Reading a nanobody interface, mutant by mutant

A tryptophan, with its broad, flat ring, stands out on one helix of the target, a bacterial JAB domain-containing protein. Beside it lies a helical stretch rich in small residues such as alanine. The binder is a nanobody, numbered straight along its chain rather than by an antibody scheme. Every structure and binding verdict here comes from computation, not experiment.

Target: MRETAVVIGSDGQVLYWHAPLKRTMVAIPDTRALWDVLWQHREQLLGVAHTHPGIPAPSQEDLTTFAACEAGLGRRLKWWILTADRARCFAWKGPEKLTYIGTKAHFATWMAELRHRSASLGEQND

Starting nanobody: DVQLQASGGGSVQAGGSLRLSCVASQNISSFLAIGWYRQVPGSQRERVALIFFYKESYAGSVEGRFTISRDNAKNSIYLQMNNLKPEDSAVYYCRAFYRGEYWGQGTQVTVSS

A model of the two together, with the target as the first chain:
């Protein structure tokens, strides 16, 4: 499963499918293109979802990206992390916790397509 | 880890100018974002100015008066603060986003009327 992302609008609609340029678990290499989309849609944003090959928990790089994007936009977003069979949604929990807290994600229609896009990058020819 | 060293604070009269500097211990061209926050006692730190990728963003209260810039060769960012107002008085912190979040120590800015 390759890291793949999707930008979600305030009504739960898909605004943008972010195609991976490289196989990586680190900060998104084409983050300029993703940032331009986030900025363009900033009045309509709900959040961003992306895939992990292993555990549905944010890496330190993910937490840094969450915080940087929110700082740049001046607002809080929802951050979904999906694996092949699980989904969690992370949001800033303040002022009580001052950290990102994950909960089991409610079903959303874009989840199956995100998983499909993540799996389709040649690795699945077996 | 990233270390950030802020400087340039001081006292000025309203209408005056100050320039803050922040030096990073690592190459800032690889950071996701870097910028300035400020804090008045009893409040949360608030964003003043941030460079995120290739865009500068400002809090509305400082737009048109403050300018953030960077010098990658010196691993430094700057905040040029013009037409200062008493409500700009705060401790100013630099903040970086790079494999974690990092804060510099604060530098006090005091603007008297």
């Amino acid at each position: 499963m390759r890291e793949t992302a999707v930008v979600i609008g305030s009504d739960g609609q898909v605004l943008y499918w972010h195609a991976p340029l490289k196989r990586t678990m680190v900060a998104i290499p084409d983050t300029r293109a993703l940032w331009d989309v986030l900025w363009q849609h900033r009045e309509q944003l709900l959040g961003v979802a992306h895939t992990h090959p292993g555990i549905p928990a944010p890496s330190q790089e993910d937490l840094t990206t969450f915080a940087a994007c929110e700082a740049g936009l001046g607002r809080r977003l929802k951050w979904w992390i999906l694996t092949a069979d699980r989904a969690r949604c992370f949001a800033w929990k303040g002022p009580e916790k001052l950290t990102y807290i994950g909960t089991k994600a409610h079903f959303a229609t874009w989840m199956a397509e995100l998983r499909h896009r993540s799996a389709s990058l040649g690795e699945q020819n077996d | 880890d990233v270390q950030l060293q802020a400087s340039g604070g001081g006292s000025v009269q309203a209408g005056g100018s100050l320039r803050l500097s922040c030096v990073a211990s690592q190459n800032i061209s690889s950071f996701l974002a870097i910028g300035w926050y400020r804090q008045v006692p009893g409040s949360q730190r608030e964003r003043v100015a941030l460079i995120f990728f290739y865009k500068e963003s400002y809090a509305g209260s400082v737009e048109g008066r403050f300018t953030i810039s960077r010098d990658n060769a010196k691993n430094s960012i700057y905040l040029q603060m013009n037409n200062l107002k008493p409500e700009d008085s705060a401790v100013y912190y630099c903040r970086a986003f790079y494999r974690g979040e990092y804060w510099g120590q604060g530098t006090q800015v005091t603007v008297s009327s």

That tryptophan is the target's W35. In the starting model, the binder's F52 (CDR2) rests against it and the target's A68 and C69. The binder's L32 (CDR1), L50 (CDR2) and F97 (CDR3) cover the target's T64, A67, A68 and A71 between them. Substitutions are always in the binder, and each mutant is compared with the parent sequence, meaning the best design so far.

For the L32F/F52Y mutant, predicted affinity falls sharply. The parent's L32 lies against the target's T64 and A68, with F52 alongside, but the mutant cannot be placed reliably. Both side chains grow, so crowding is plausible, though neither can be blamed alone.

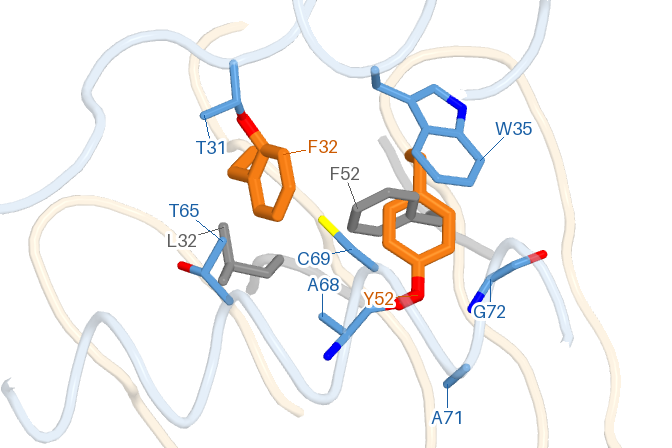
L32F and F52Y near the target's W35, A68 and C69, with old side chains gray, new ones orange and target residues blue. Only one of the repeated predictions is pictured each time, with dashes for its possible hydrogen bonds; a bond that most other predictions lack is treated as absent in the text.

With L50Y/Y98E introduced, modelled affinity drops. The binder's Y50 keeps leucine's contact with the target's A71, reaches G72 and hydrogen-bonds to the A68 backbone. Position 98 in CDR3 only grazes the target either way, while the binder's E101 leaves the target's A67. An added hydrogen bond does not guarantee a gain.

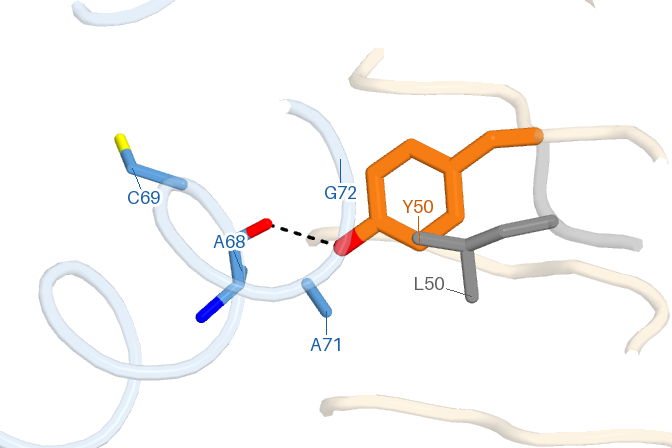
L50Y beside the target's A68, A71 and G72.

If F53Q/R99T is introduced, binding is expected to stay about the same. In CDR2, glutamine replaces a nonpolar contact with the target's T31 by a hydrogen bond and also meets R32 and W35. In CDR3, the backbone hydrogen bonds from positions 99 and 100 to the target's Q60 and T64 disappear. Gains and losses may cancel.

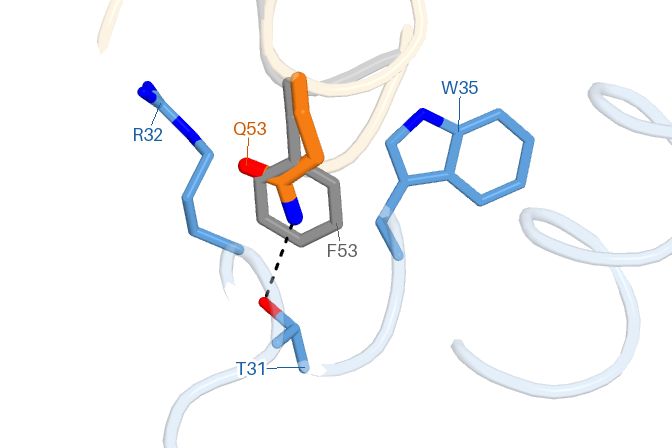
F53Q with the target's T31, R32 and W35.

S30D/F53A yields a binder predicted to match the parent. Binder position 30 makes no lasting contact before or after, and A53 touches the target's R32 instead of T31. The ring at 53 appears dispensable in this setting.

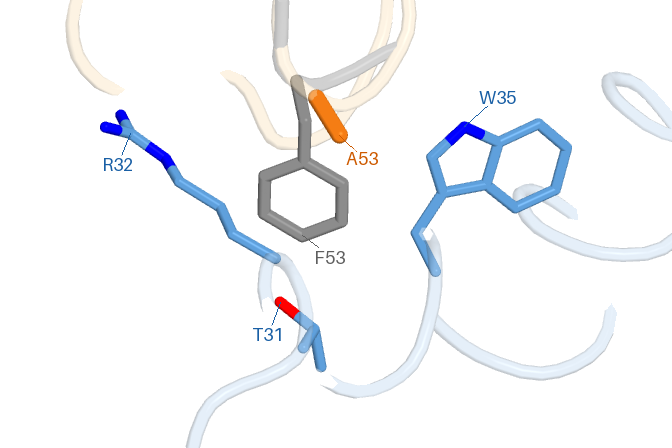
F53A near the target's T31, R32 and W35.

The A33K/F53R mutant shows much poorer predicted binding. Its placement is uncertain, whereas the parent's A33 skims the target's A68 and F53 meets T31. Lysine may be too long for that space, or arginine may be repelled by the target's R32.

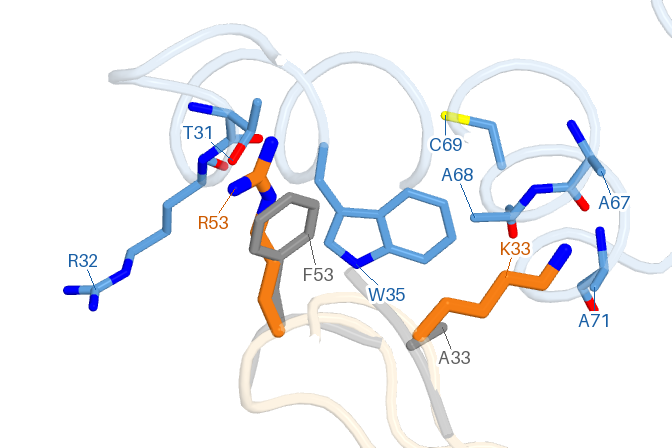
A33K and F53R, laid onto the parent's pose, near the target's T31, R32 and A68.

For L32F/F97K, computed affinity falls steeply, and no dependable complex emerges. The parent's F97 covers the target's A67, A68 and A71, whose methyl groups offer a charge nothing to pair with. L32F is also present again, so the cause remains divided.

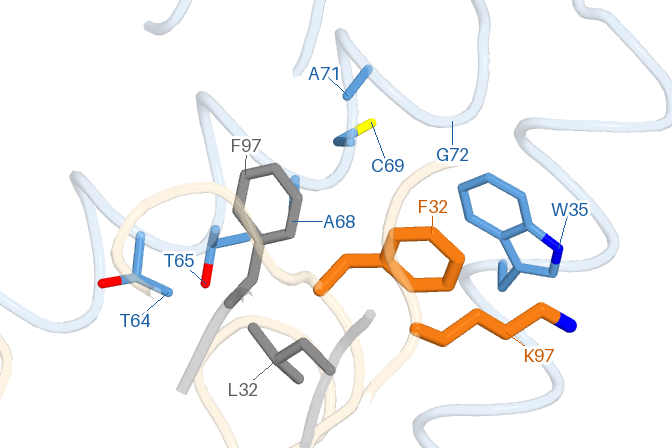
L32F and F97K facing the target's T64, A68 and A71.

With L32G/S57D introduced, predicted affinity is far lower, and the binding arrangement is unresolved. Glycine removes the side chain that meets the target's T64 and A68. Aspartate adds a charge in CDR2 where serine just brushes the target's G72. Either could be costly.

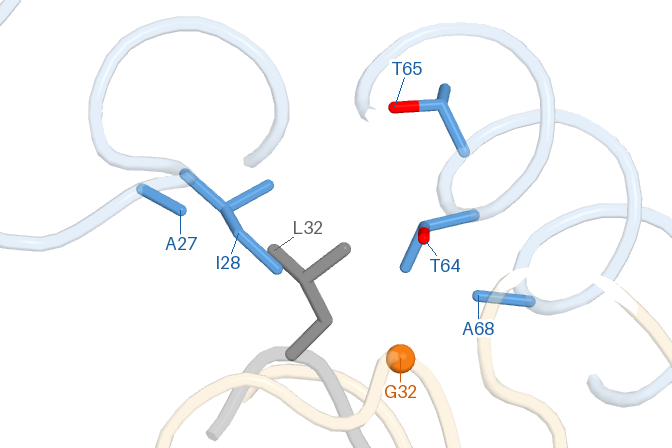
L32G near the target's T64, T65 and A68.

If L32I/Y54K is introduced, binding is expected to weaken. Isoleucine holds the target's A68 but loses T64. The parent's Y54 leans on and hydrogen-bonds to the target's R32, whereas lysine makes no lasting contact, perhaps because like charges repel.

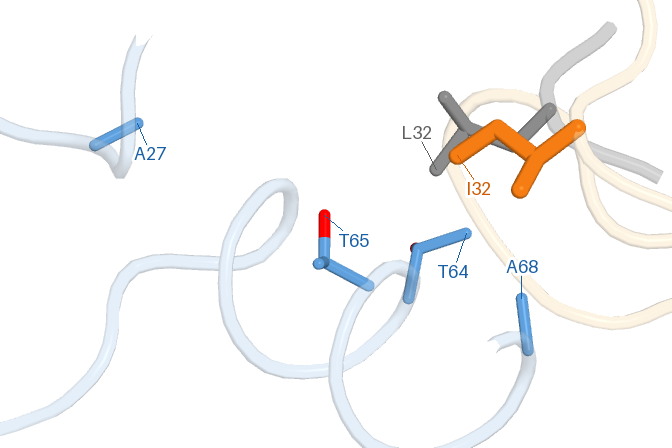
L32I beside the target's T64 and A68.

F97L/G100D yields a much looser binder by prediction, with no trustworthy placement. Leucine offers less surface to the target's alanines. Aspartate adds bulk and charge where the parent's G100 brings its backbone close enough to hydrogen-bond to the target's T64.

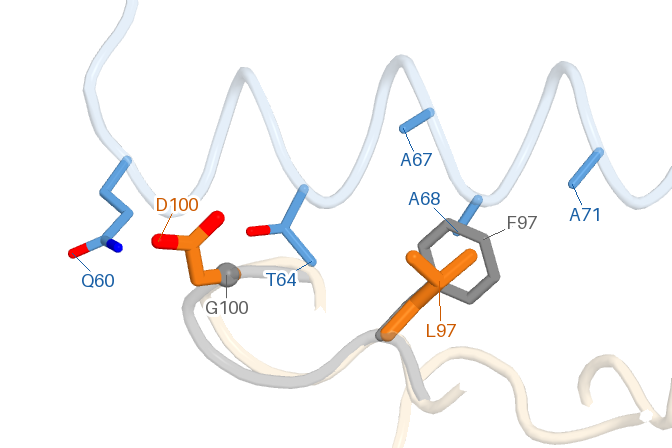
F97L and G100D, laid onto the parent's pose, by the target's T64, A67, A68 and A71.

The Y54W/K55M mutant shows essentially unchanged predicted binding. The binder's W54 lies against the target's R32 and D36 but lacks tyrosine's hydrogen bond, and F53 loses the target's T31. Methionine reaches the target's W39, where lysine only skims W35 and D36. New surface contact may offset the losses.

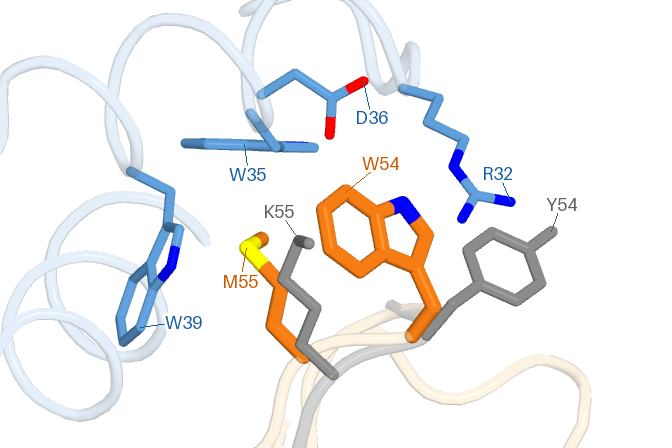
Y54W and K55M with the target's R32, W35, D36 and W39.

For L50H/Y98P, modelled affinity falls. Histidine touches the target's G72 as well as A71, proline stays peripheral, and the binder's E101 again leaves the target's A67. This echoes L50Y/Y98E, but both mutants alter the same pair of positions, and the contacts do not settle which matters.

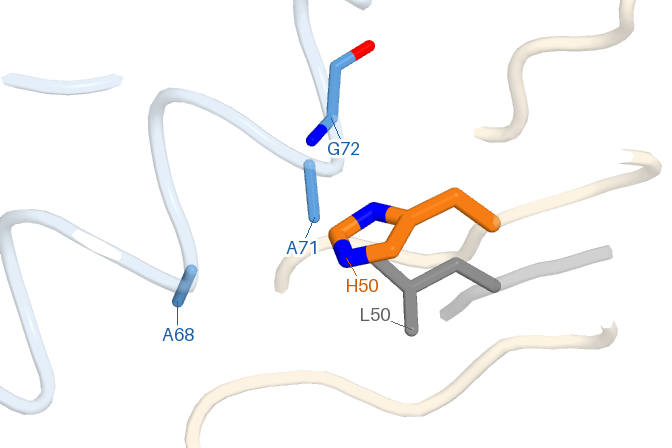
L50H next to the target's A68, A71 and G72.

With F97L/G100S introduced, predicted affinity drops heavily, and the complex is again poorly defined. Serine is a gentler replacement than aspartate for the glycine bonded to the target's T64. Suspicion therefore leans toward the shared loss of the F97 ring over the target's alanines.

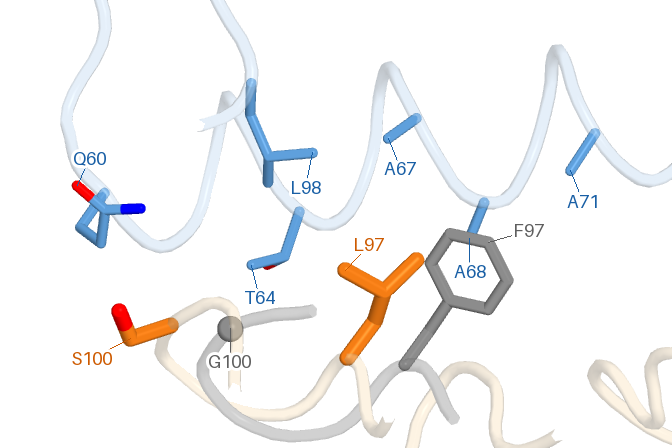
F97L and G100S near the target's Q60, T64, A68 and A71.

If S57N/R95E is introduced, binding is expected to weaken greatly, and no reliable placement is found. The parent's S57 and R95 only graze the target's G72 and A71, respectively, so contacts explain little. The charge reversal might disturb the base of CDR3.

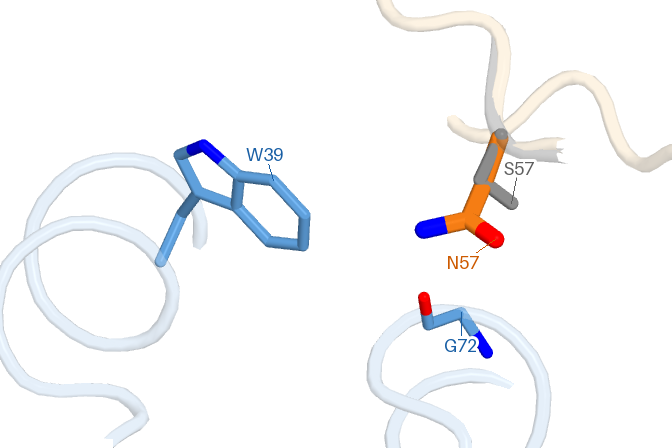
S57N, laid onto the parent's pose, near the target's W39 and G72.

L50F/F97H yields a far looser binder in the prediction, without a settled pose. Both original residues touch the target's A71. Phenylalanine may crowd that spot, while histidine brings a polar ring to a nonpolar patch.

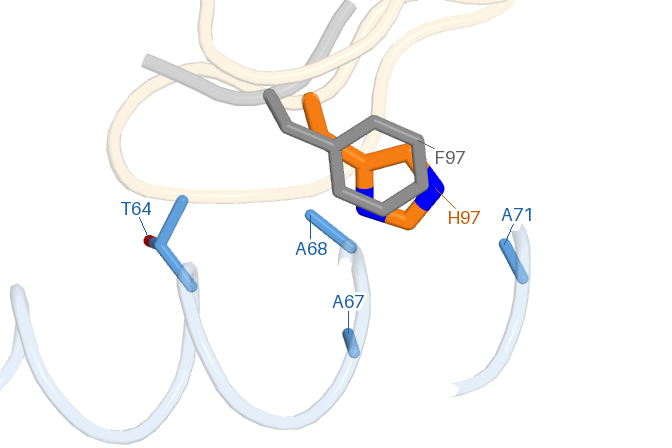
F97H over the target's T64, A67, A68 and A71.

The K55H/G100S mutant shows better predicted binding and becomes the parent sequence. Histidine turns lysine's glancing contacts into a hydrogen bond to the target's D36 and contact with W39. S100 loses the backbone bond to the target's T64, but the binder's R99 supplies one. Since G100S is tolerated here, F97L looks the likelier problem in F97L/G100S.

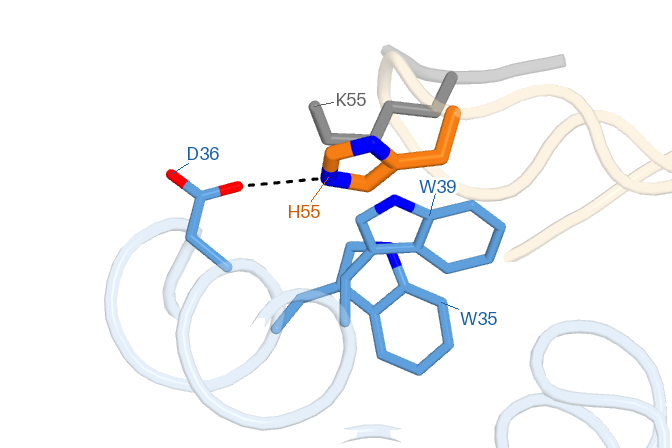
K55H with the target's W35, D36 and W39.

For F52R/S100G, computed affinity rises, and this mutant becomes the parent. Arginine keeps phenylalanine's contacts with the target's W35, A68 and C69, gives up G72, and hydrogen-bonds to W35 through its own backbone. Its long hydrocarbon stem can plausibly stand in for a ring. The restored G100 regains its bond to the target's T64, while the binder's H55 switches its bond from the target's D36 to W35.

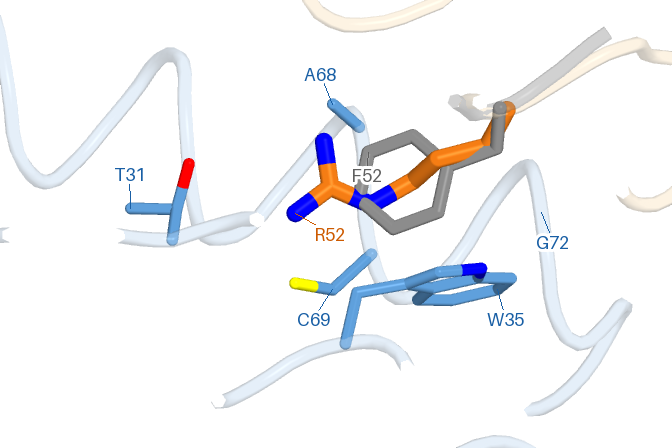
F52R among the target's W35, A68 and C69.

With H55K/S57M introduced, predicted affinity rises, and both substitutions are carried forward. Lysine retains the target's W39 but surrenders histidine's contacts with W35. Methionine loses serine's hydrogen bond to the target's G72 backbone but spans W35, W39 and G72, and the binder's R47 now bonds to that backbone. A flexible, nonpolar side chain probably suits the tryptophans.

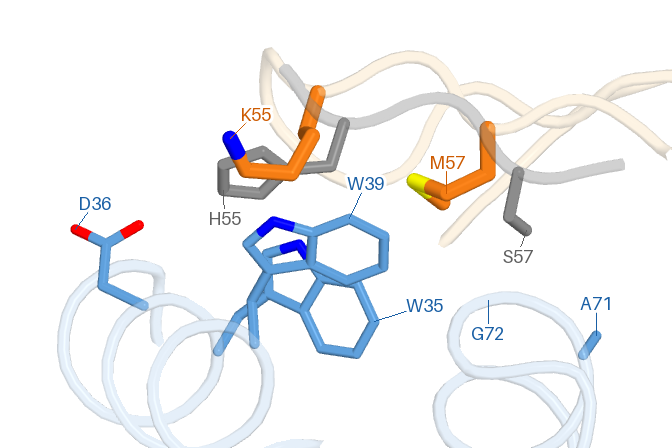
H55K and S57M by the target's W35, W39 and G72.

If F53A/F97W is introduced, binding is expected to weaken greatly. In this parent, F53 spreads across the target's D30, T31, R32 and W35, and alanine keeps only W35. W97 adds the target's T64 to the alanine contacts. Either tryptophan fits poorly despite its reach, or the F53 ring matters more than it did at the start.

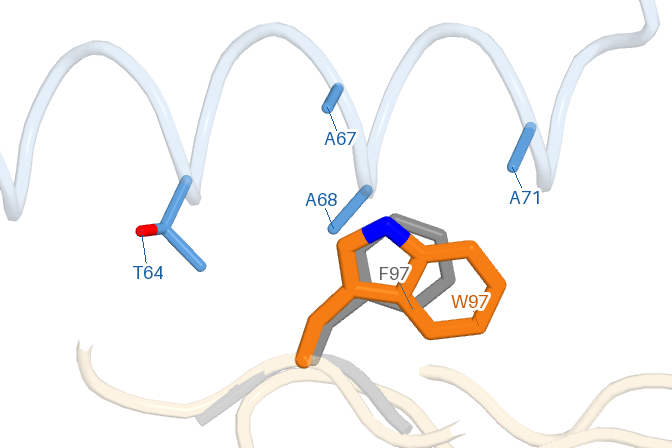
F97W against the target's T64, A67, A68 and A71.

R52Y/Y54W yields a binder predicted to be much looser. In the current parent, R52 forms a salt bridge with the target's D30. Tyrosine preserves the contacts with the target's W35, A68 and C69 but cannot pair charges, and W54 adds contact with its R32. Y54W was tolerated earlier alongside K55M, so position 52 is the likelier cause.

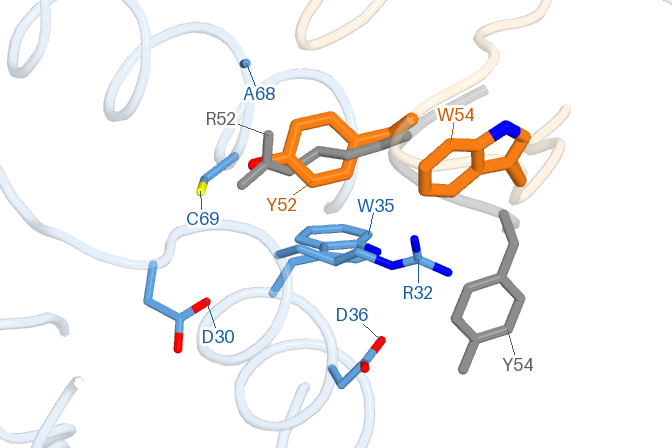
R52Y and Y54W near the target's D30, R32, W35 and A68.

The best design overall is the parent established by H55K/S57M. With positions 55 and 100 back to their original residues, it differs from the start only by F52R/S57M. Its modelled interface is confident, and its predicted binding is far better than the starting nanobody's.

Final nanobody: DVQLQASGGGSVQAGGSLRLSCVASQNISSFLAIGWYRQVPGSQRERVALIRFYKEMYAGSVEGRFTISRDNAKNSIYLQMNNLKPEDSAVYYCRAFYRGEYWGQGTQVTVSS

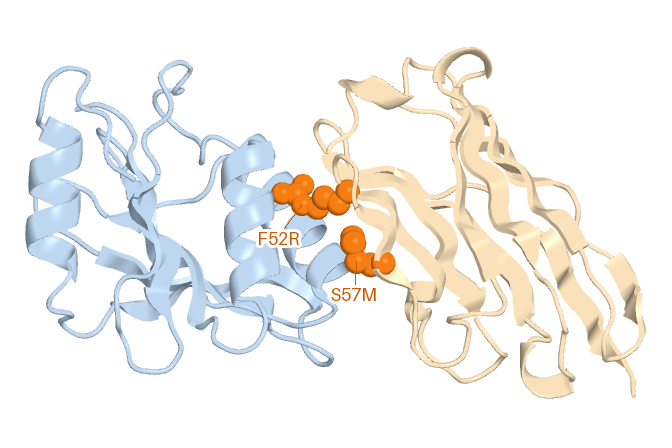
The final complex, with the target pale blue, the binder pale orange and the side chains that differ from the start as orange spheres.

Because the substitutions come in pairs, what this target wants is a matter of inference. Around the target's W35 and W39, the predictions favor long, flexible side chains: arginine at binder position 52, lying along W35 and pairing with the target's D30, and methionine at 57, spanning both tryptophans. The binder's F53 and K55 complete this region, though both positions accept some alternatives.

Over the target's T64 and alanines, the predictions favor keeping the binder's nonpolar L32, L50 and especially F97, since every mutant altering one of them fares worse. Hydrogen bonds from the binder's framework R47 and its G100 backbone secure the edges in the model. The predictions discourage tyrosine at 52, aspartate or asparagine at 57, bulkier rings at 50, and charge or extra bulk against the alanine patch, even when a substitution adds contacts.